# Varying an antibody Fv against a bacterial acyl carrier protein

The target is a bacterial acyl carrier protein: MESLRELKDRIRTLVAEQLGLDVAEVDPEANILDDLGADSLDVVELVMILEDEFDIEVPDEAAEAMRTIADFERYVAKQVA

The starting Fv, numbered sequentially along each chain: VH: EVQLVESGGGLVQPGGSLRLSCAASGFTISDYAMTWVRQAPGKGLEWVSYINNVRGNIYYADSVKGRFTISRDNSKNTLYLQMNSLRAEDTAVYYCARDGEIGIYFFMDVWGQGTLVTVSS VL: DIQMTQSPSSLSASVGDRVTITCQASQDIETELNWYQQKPGKAPKLLIYDASRLYTGVPSRFSGSGSGTDFTFTISSLQPEDIATYYCQQDYDIPYTFGQGTKVEIK

This is the structural model for those sequences.
Amino acid sequence: MESLRELKDRIRTLVAEQLGLDVAEVDPEANILDDLGADSLDVVELVMILEDEFDIEVPDEAAEAMRTIADFERYVAKQVA
Amino acid sequence: EVQLVESGGGLVQPGGSLRLSCAASGFTISDYAMTWVRQAPGKGLEWVSYINNVRGNIYYADSVKGRFTISRDNSKNTLYLQMNSLRAEDTAVYYCARDGEIGIYFFMDVWGQGTLVTVSS
Amino acid sequence: DIQMTQSPSSLSASVGDRVTITCQASQDIETELNWYQQKPGKAPKLLIYDASRLYTGVPSRFSGSGSGTDFTFTISSLQPEDIATYYCQQDYDIPYTFGQGTKVEIK
Repeated sequence: MESLRELKDRIRTLVAEQLGLDVAEVDPEANILDDLGADSLDVVELVMILEDEFDIEVPDEAAEAMRTIADFERYVAKQVA
Repeated sequence: EVQLVESGGGLVQPGGSLRLSCAASGFTISDYAMTWVRQAPGKGLEWVSYINNVRGNIYYADSVKGRFTISRDNSKNTLYLQMNSLRAEDTAVYYCARDGEIGIYFFMDVWGQGTLVTVSS
Repeated sequence: DIQMTQSPSSLSASVGDRVTITCQASQDIETELNWYQQKPGKAPKLLIYDASRLYTGVPSRFSGSGSGTDFTFTISSLQPEDIATYYCQQDYDIPYTFGQGTKVEIK
């Protein structure tokens, strides 16, 4: 059975791949917009992909609070654990 | 006011059963993950069981697997812990807790007062 | 399972003293660590979440820091009402686990 850690790793990989990044080489605490070059459309698309992949809804206030790859990983993992 | 109130504790013989209740008020129980935590007399906190609100996944500590069942009745806004095949080491105060959130952060933000379960011959 | 080790197990300090409690995780838990206060005969109360974030309504003399495996909880100026046992708790992976607790008393 997949542990919460394994689920988080899978989410991190999906997030990095969607942003065109190599998860092994990116700082998951880096800011997606400021440091990693994503724009607001990239973030909207990422949220939609995660909602579809994990069958969850991400409220606007949560989406606005997620700034880093680690933020997405933690939030999505807690929703589906 | 957000509140959790446990009930159902008491004295029971080894091998016996009890059902604990955790009544929620001020919030809808189905909107949150819920947790049971216990504390043996004079000892620290031990996580017992968790039920997720999104997919309903349930987890147990190894020490209680197969003997305890977490459940909730959304119509009564109440969390339950059915405890079967009780052992002396299950003696503890049992707390229910809500896994609350601020933004993207999660934590046990609301706790009940606890209910004492004593398992003794 | 992730083991959480607190130090010290107990301490005694005077009102106004700075109190420091440490918590060590058996593996990297990033910042997914919470601190709870439990006063005698009462349920635990959340003080700090995500290693360093002060929960609403909690006095500013309480603080937390750390990431990875090593975490610190501080009371900047101990007050009489701070007599309690303090627990760290990781929510990085299930099962969620607590430190063994640190009992704080006033001299």

All structures and binding effects described here are computed, not measured.

## Heavy V54L + light E32Q + light D50N

Heavy V54 rests against target Q79, light E32 forms salt bridges with target K8, R74 and K78, and light D50 grazes R74. With the three replacements, predicted affinity increases, and this variant becomes the parent. L54 and N50 keep the old contacts, while Q32 hydrogen-bonds to K8 and still lies against R74. Target K78 trades its salt bridge with light D91 for one with heavy D99. Shedding acidic groups may help against this acidic protein, although no replacement is tested alone.

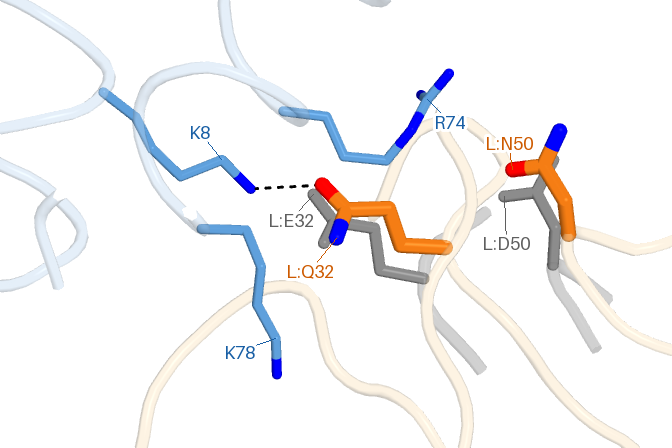
Light E32Q + light D50N near target K8, R74 and K78, with old side chains gray, new ones orange and target residues blue. Throughout, dashed lines are the polar contacts of just the one model drawn; only those that persist from model to model count as bonds in the text.

## Heavy N57F + heavy I104F

Heavy N57 hydrogen-bonds to the backbone of target A81, and heavy I104, in CDR-H3, nestles among target A62, A65, M66, D71 and Y75. The variant is predicted to bind more weakly and is set aside. F57 touches V80 and A81 without the hydrogen bond, and F104 reaches R74 but leaves A62 and D71. Either ring could be a poorer fit.

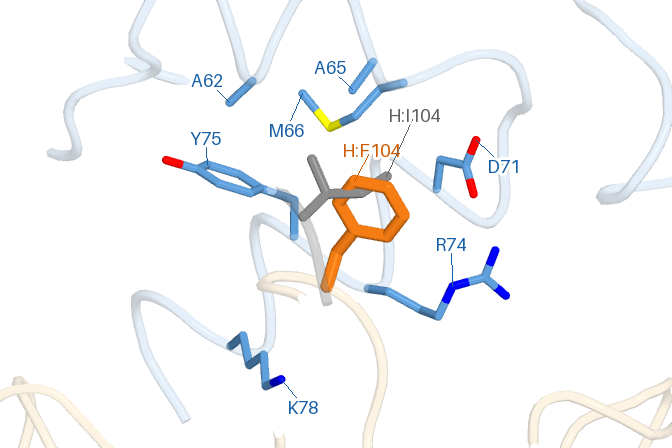
Heavy I104F among target A62, A65, M66, D71, R74 and Y75.

## Light Q32E + light D93W

Light Q32 contacts target K8 and R74, and light D93 pairs with target R5. The modelled interaction gets much weaker. E32 regains salt bridges with R74 and K78 but loses the hydrogen bond to K8, while W93 leans on target L4 instead of R5. The restored charge pairs apparently cannot offset those losses.

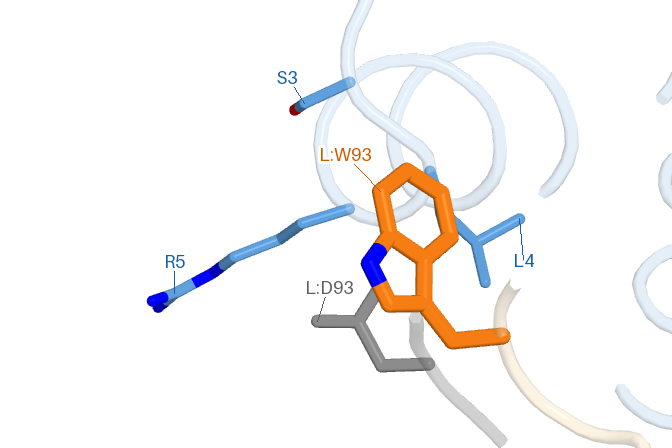
Light D93W beside target S3, L4 and R5.

## Heavy L54H + heavy R55K + heavy D99G

Heavy L54 touches target Q79, heavy R55 lies against target V80 and hydrogen-bonds to the backbone of target F54 and D55, and heavy D99 pairs with target K78. Predicted affinity decreases sharply. The variant cannot be placed reliably on the target, so contacts offer no explanation, though glycine necessarily gives up the salt bridge.

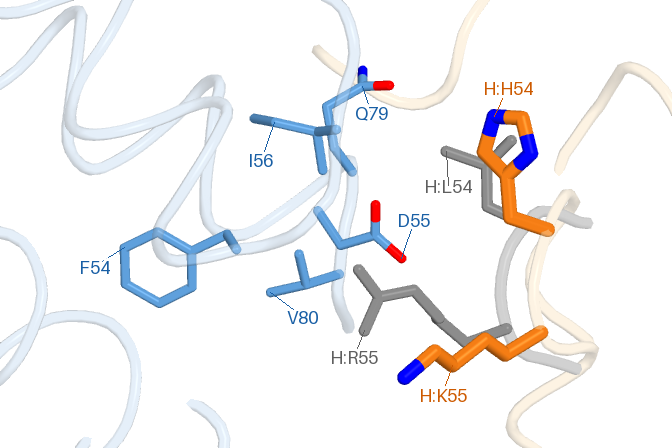
Heavy R55K + heavy L54H, overlaid on the parent's pose, near target F54, D55, Q79 and V80.

## Heavy R55N + light E30L

Heavy R55 reaches the backbone of target F54 and D55. Light E30 pairs with target R12 but also sits close to the acidic target residues E29 and E73. This variant is superior by the score and takes over as parent. The shorter N55 hydrogen-bonds to the backbone of target V80, and L30 only brushes its surroundings. Relief of charge repulsion may outweigh the lost salt bridge, or the new hydrogen bond may be responsible.

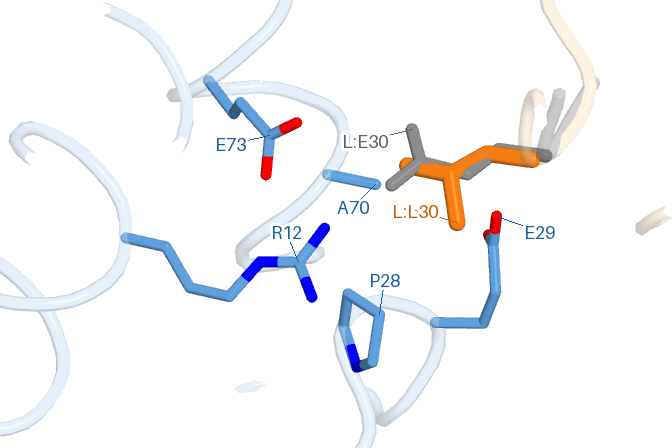
Light E30L near target R12, P28, E29, A70 and E73.

## Heavy N52F + heavy L54E + heavy N55I

These CDR-H2 residues follow the target's C-terminus: heavy N52 touches A81, heavy L54 touches Q79, and heavy N55 bonds to the V80 backbone. The replacements are predicted to destabilize the complex severely. No dependable binding arrangement emerges, so I can only suspect the exchange of small polar side chains for greasy ones, or the added charge.

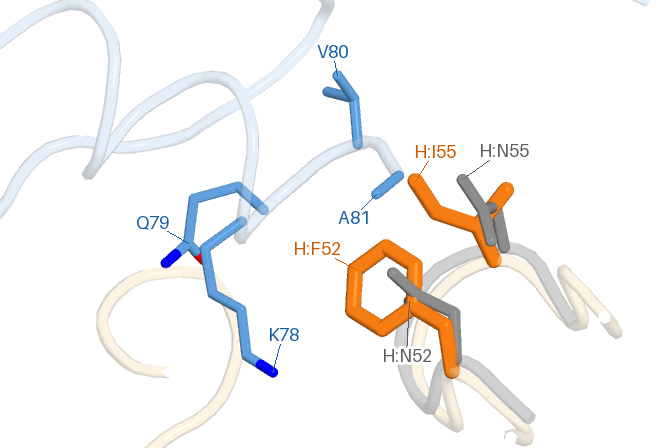
Heavy N52F + heavy N55I, overlaid on the parent's pose, beside target K78, Q79, V80 and A81.

## Heavy G103V + heavy F107M

Neither heavy G103 nor heavy F107, both in CDR-H3, makes a lasting contact with the target. The modelled interaction gets stronger, and both replacements are carried forward. V103 now rests against target E61, and light Y96 gains a hydrogen bond to target K78. Valine plausibly adds surface and stiffens the loop, although M107, still out of contact, could contribute indirectly.

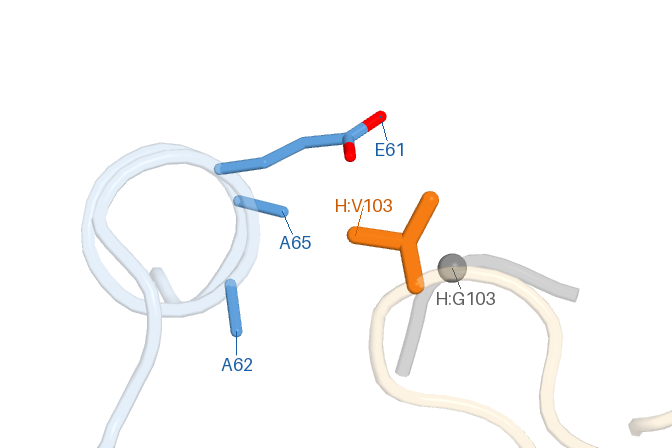
Heavy G103V near target E61, A62 and A65.

## Heavy L54F + light D93E

Heavy L54 lies against target Q79, and light D93 forms a salt bridge with target R5. The variant is far inferior by the score. Its position on the target is uncertain, which leaves the result unexplained. Both replacements preserve chemical character while adding size, so space may be limited at one of the sites.

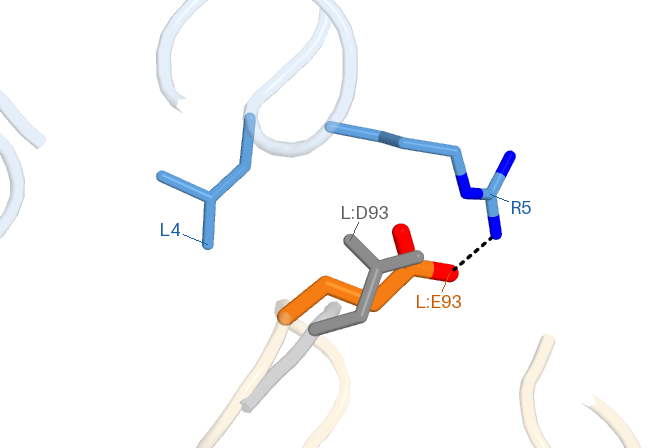
Light D93E beside target L4 and R5.

## Heavy Y59I

Heavy Y59 touches both ends of the target, M1 and A81, and hydrogen-bonds to the A81 backbone. Isoleucine here is predicted to bind much more weakly. It still touches A81 but loses M1 and the hydrogen bond, and heavy N55 and N57 slip from their own backbone partners. The tyrosine's reach and hydroxyl probably help organize the grip on the C-terminus.

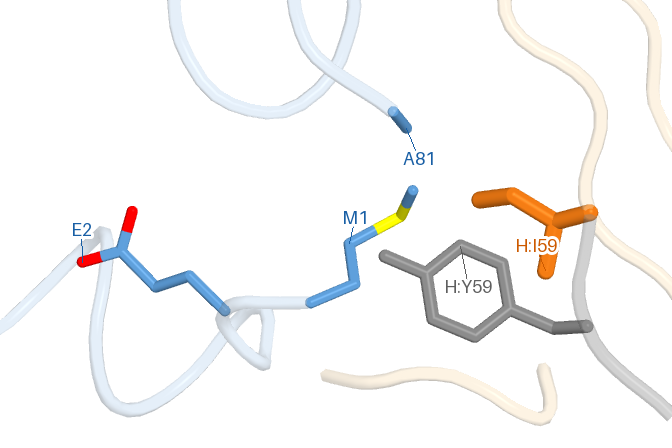
Heavy Y59I near target M1, E2 and A81.

## Heavy Y50V + heavy N55P

Heavy Y50 lies against target K78, and heavy N55 bonds to the backbone of target V80. Predicted affinity decreases steeply, and the modelled placement is too uncertain to interpret. On chemistry alone, valine offers K78 less surface, while proline cannot donate a hydrogen bond and may distort the loop.

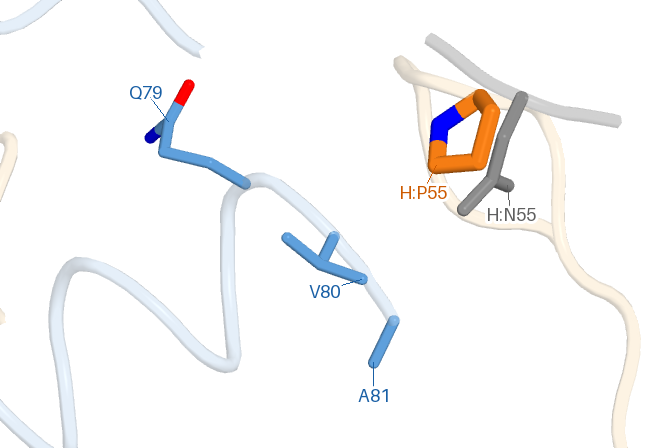
Heavy N55P beside target Q79, V80 and A81.

## Heavy N55F + heavy Y105L

Heavy N55 holds the target's V80 backbone, while heavy Y105 leans on target R74. This pair is predicted to destabilize the complex greatly. F55 touches target I56, Q79 and V80 but lacks the hydrogen bond, and L105 falls out of regular contact. The new hydrophobic packing seems not to repay losing a polar anchor and a ring against arginine.

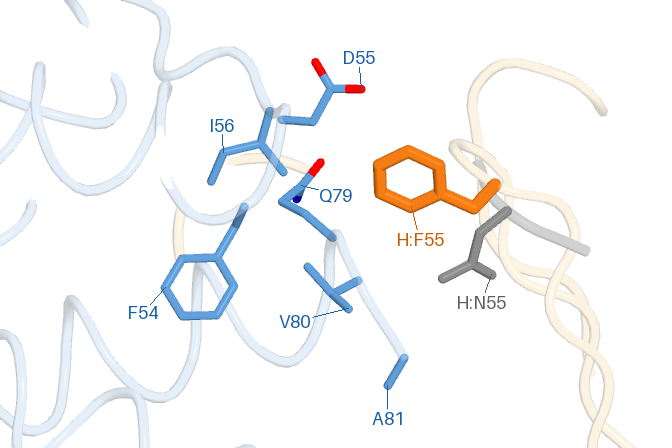
Heavy N55F near target I56, Q79 and V80.

## Heavy D99Y

Heavy D99, at the base of CDR-H3, forms a salt bridge with target K78. With tyrosine, predicted affinity is essentially unchanged, and the parent stays. Y99 lies against the same lysine, which suggests that aromatic packing can stand in for the charge pair.

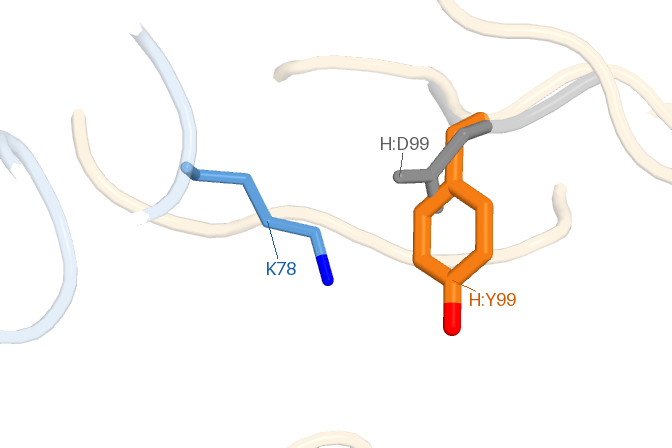
Heavy D99Y beside target K78.

## Light I94F

Light I94, in CDR-L3, touches L4 in the target's first helix. The variant is predicted to bind more tightly and becomes the parent. F94 has the same partner, with no other contact changing, so the larger ring probably just covers the leucine better.

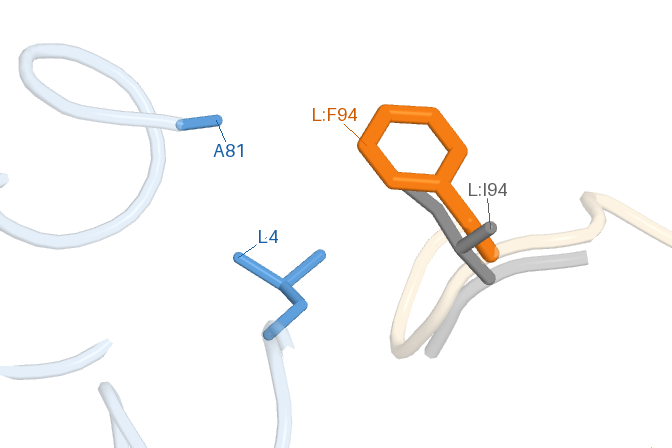
Light I94F near target L4 and A81.

## Light L30D + light Q32E

Light L30 skims the target around R12, E29 and E73, and light Q32 hydrogen-bonds to target K8 and lies against R74. The modelled interaction gets far weaker. D30 and E32 form salt bridges with R12 and R74 respectively, but the K8 bond disappears and CDR-H3 loses touch with target E61, A62 and A65. The added charges may pull the Fv into a less favorable seat.

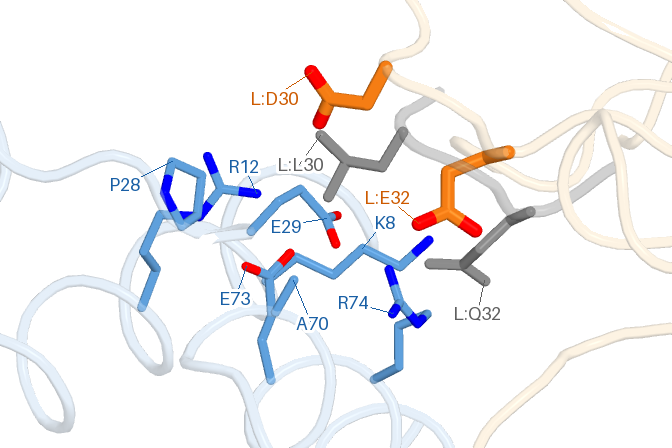
Light L30D + light Q32E near target K8, R12, E29, E73 and R74.

## Light Y92Q

Light Y92 lies along target K8 and hydrogen-bonds to it through its own backbone. Glutamine makes the variant much inferior by the score. Q92 keeps that bond and adds one from its side chain, but the packing is gone, as is the salt bridge between heavy D99 and target K78. The ring seems to be worth more than an extra polar contact.

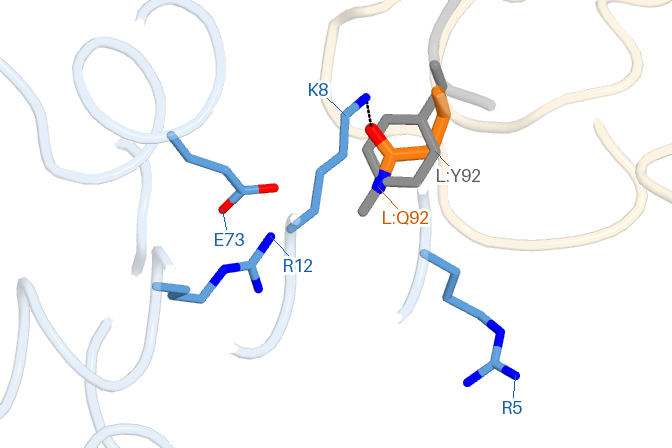
Light Y92Q near target R5, K8, R12 and E73.

## Heavy N57I + heavy V103L + light D91S

Heavy N57 bonds to the backbone of target A81, heavy V103 touches target E61, and light D91 grazes target K8. Predicted affinity decreases by a wide margin. I57 merely brushes V80, L103 moves to A62 and Y75, and S91 remains peripheral. Heavy Y59 also loses its bond to A81, and heavy I104 leaves A62 and A65, so disturbance of either patch could be the cause.

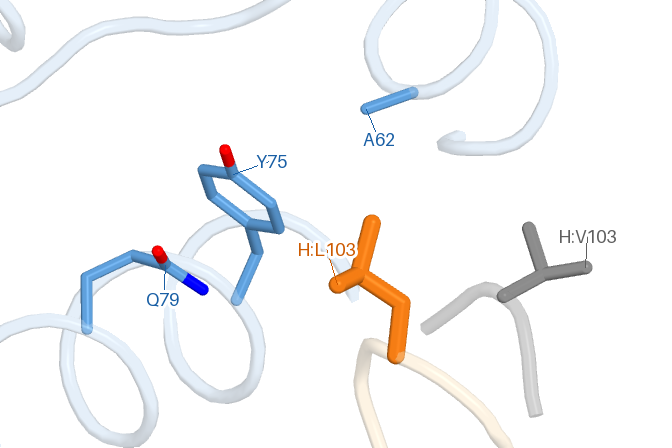
Heavy V103L near target A62, Y75 and Q79, with the parent overlaid on the variant's pose.

## Heavy I104M

Heavy I104 occupies the patch formed by target A62, A65, M66, D71 and Y75, and its backbone bonds to target R74. The variant is predicted to bind more weakly. M104 keeps these contacts except A62, while heavy V103 and F106 let go of target E61 and Y75. Since phenylalanine also lost A62, isoleucine's compact, branched shape may suit this site best.

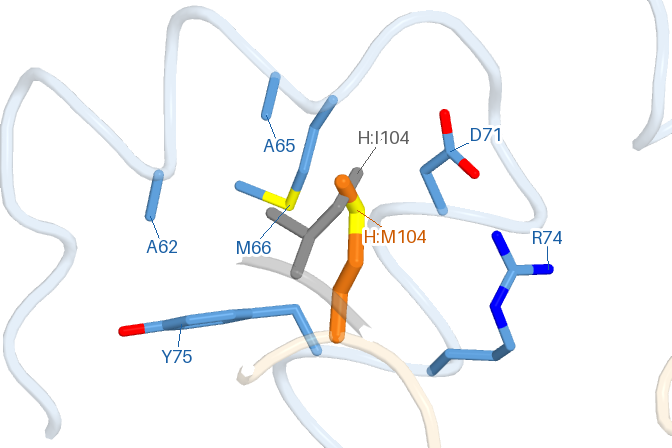
Heavy I104M among target A62, A65, M66, D71, R74 and Y75.

## Heavy N52F

In this parent, heavy N52 hydrogen-bonds to the backbone of target K78. Made alone, the replacement is predicted to destabilize the complex markedly. F52 touches K78 and A81 but cannot make that bond, and its bulk may crowd the C-terminus. It could therefore account for much of the earlier loss with heavy N52F + L54E + N55I.

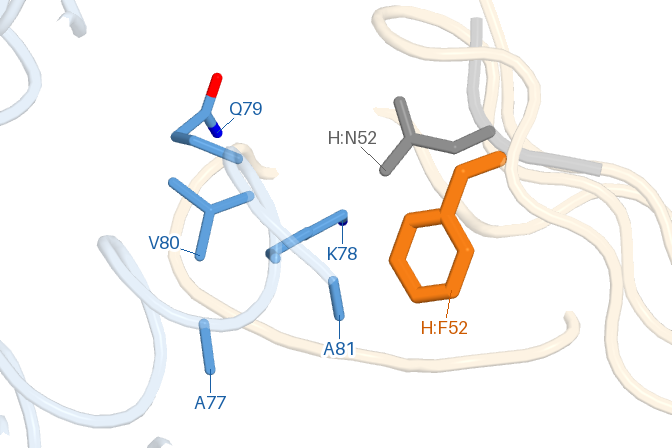
Heavy N52F beside target A77, K78, Q79, V80 and A81.

## The resulting design and the target's preferences

The best design is the light I94F variant, which is far superior to the start by the score and has a confidently modelled interface. It carries heavy V54L + R55N + G103V + F107M and light E30L + E32Q + D50N + I94F.

Its sequence is: VH: EVQLVESGGGLVQPGGSLRLSCAASGFTISDYAMTWVRQAPGKGLEWVSYINNLNGNIYYADSVKGRFTISRDNSKNTLYLQMNSLRAEDTAVYYCARDGEIVIYFMMDVWGQGTLVTVSS VL: DIQMTQSPSSLSASVGDRVTITCQASQDILTQLNWYQQKPGKAPKLLIYNASRLYTGVPSRFSGSGSGTDFTFTISSLQPEDIATYYCQQDYDFPYTFGQGTKVEIK

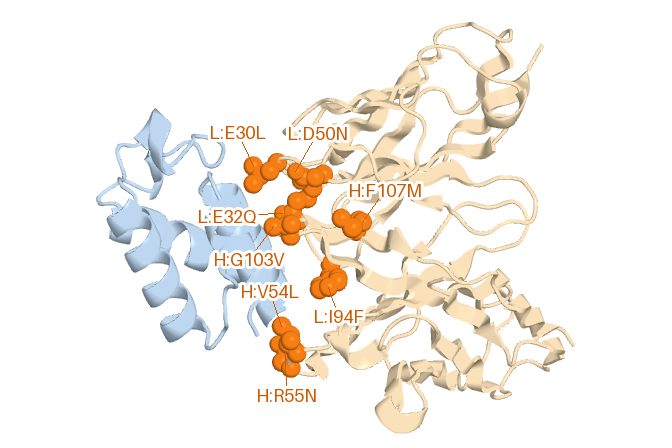
The whole final complex, with the target pale blue, the binder pale orange and side chains that differ from the start as orange spheres.

The predictions favor hydrogen bonds to the target's C-terminal backbone, from K78 to A81, made by heavy N52, N55, N57 and Y59, with heavy L54 against Q79. Hydrophobic replacements of these polar residues are best avoided, with the clearest evidence at heavy 52 and 59.

In CDR-H3, they favor branched aliphatic side chains: I104 on the target's A62, A65, M66 and Y75 patch, and probably V103 beside E61. Target L4 suits a large hydrophobic partner such as light F94.

The target's basic side chains appear to welcome aromatic neighbors: light Y92 on K8, heavy Y105 on R74, and heavy Y50 and F106 on K78, where heavy 99 accepts either aspartate or tyrosine. Light D93 against target R5 seems worth keeping, and neutral residues are favored at light 30 and 32, although these positions change only in combination. Adding acids to CDR-L1 just to collect salt bridges is the temptation to resist, since every variant that does so is predicted to bind much more weakly.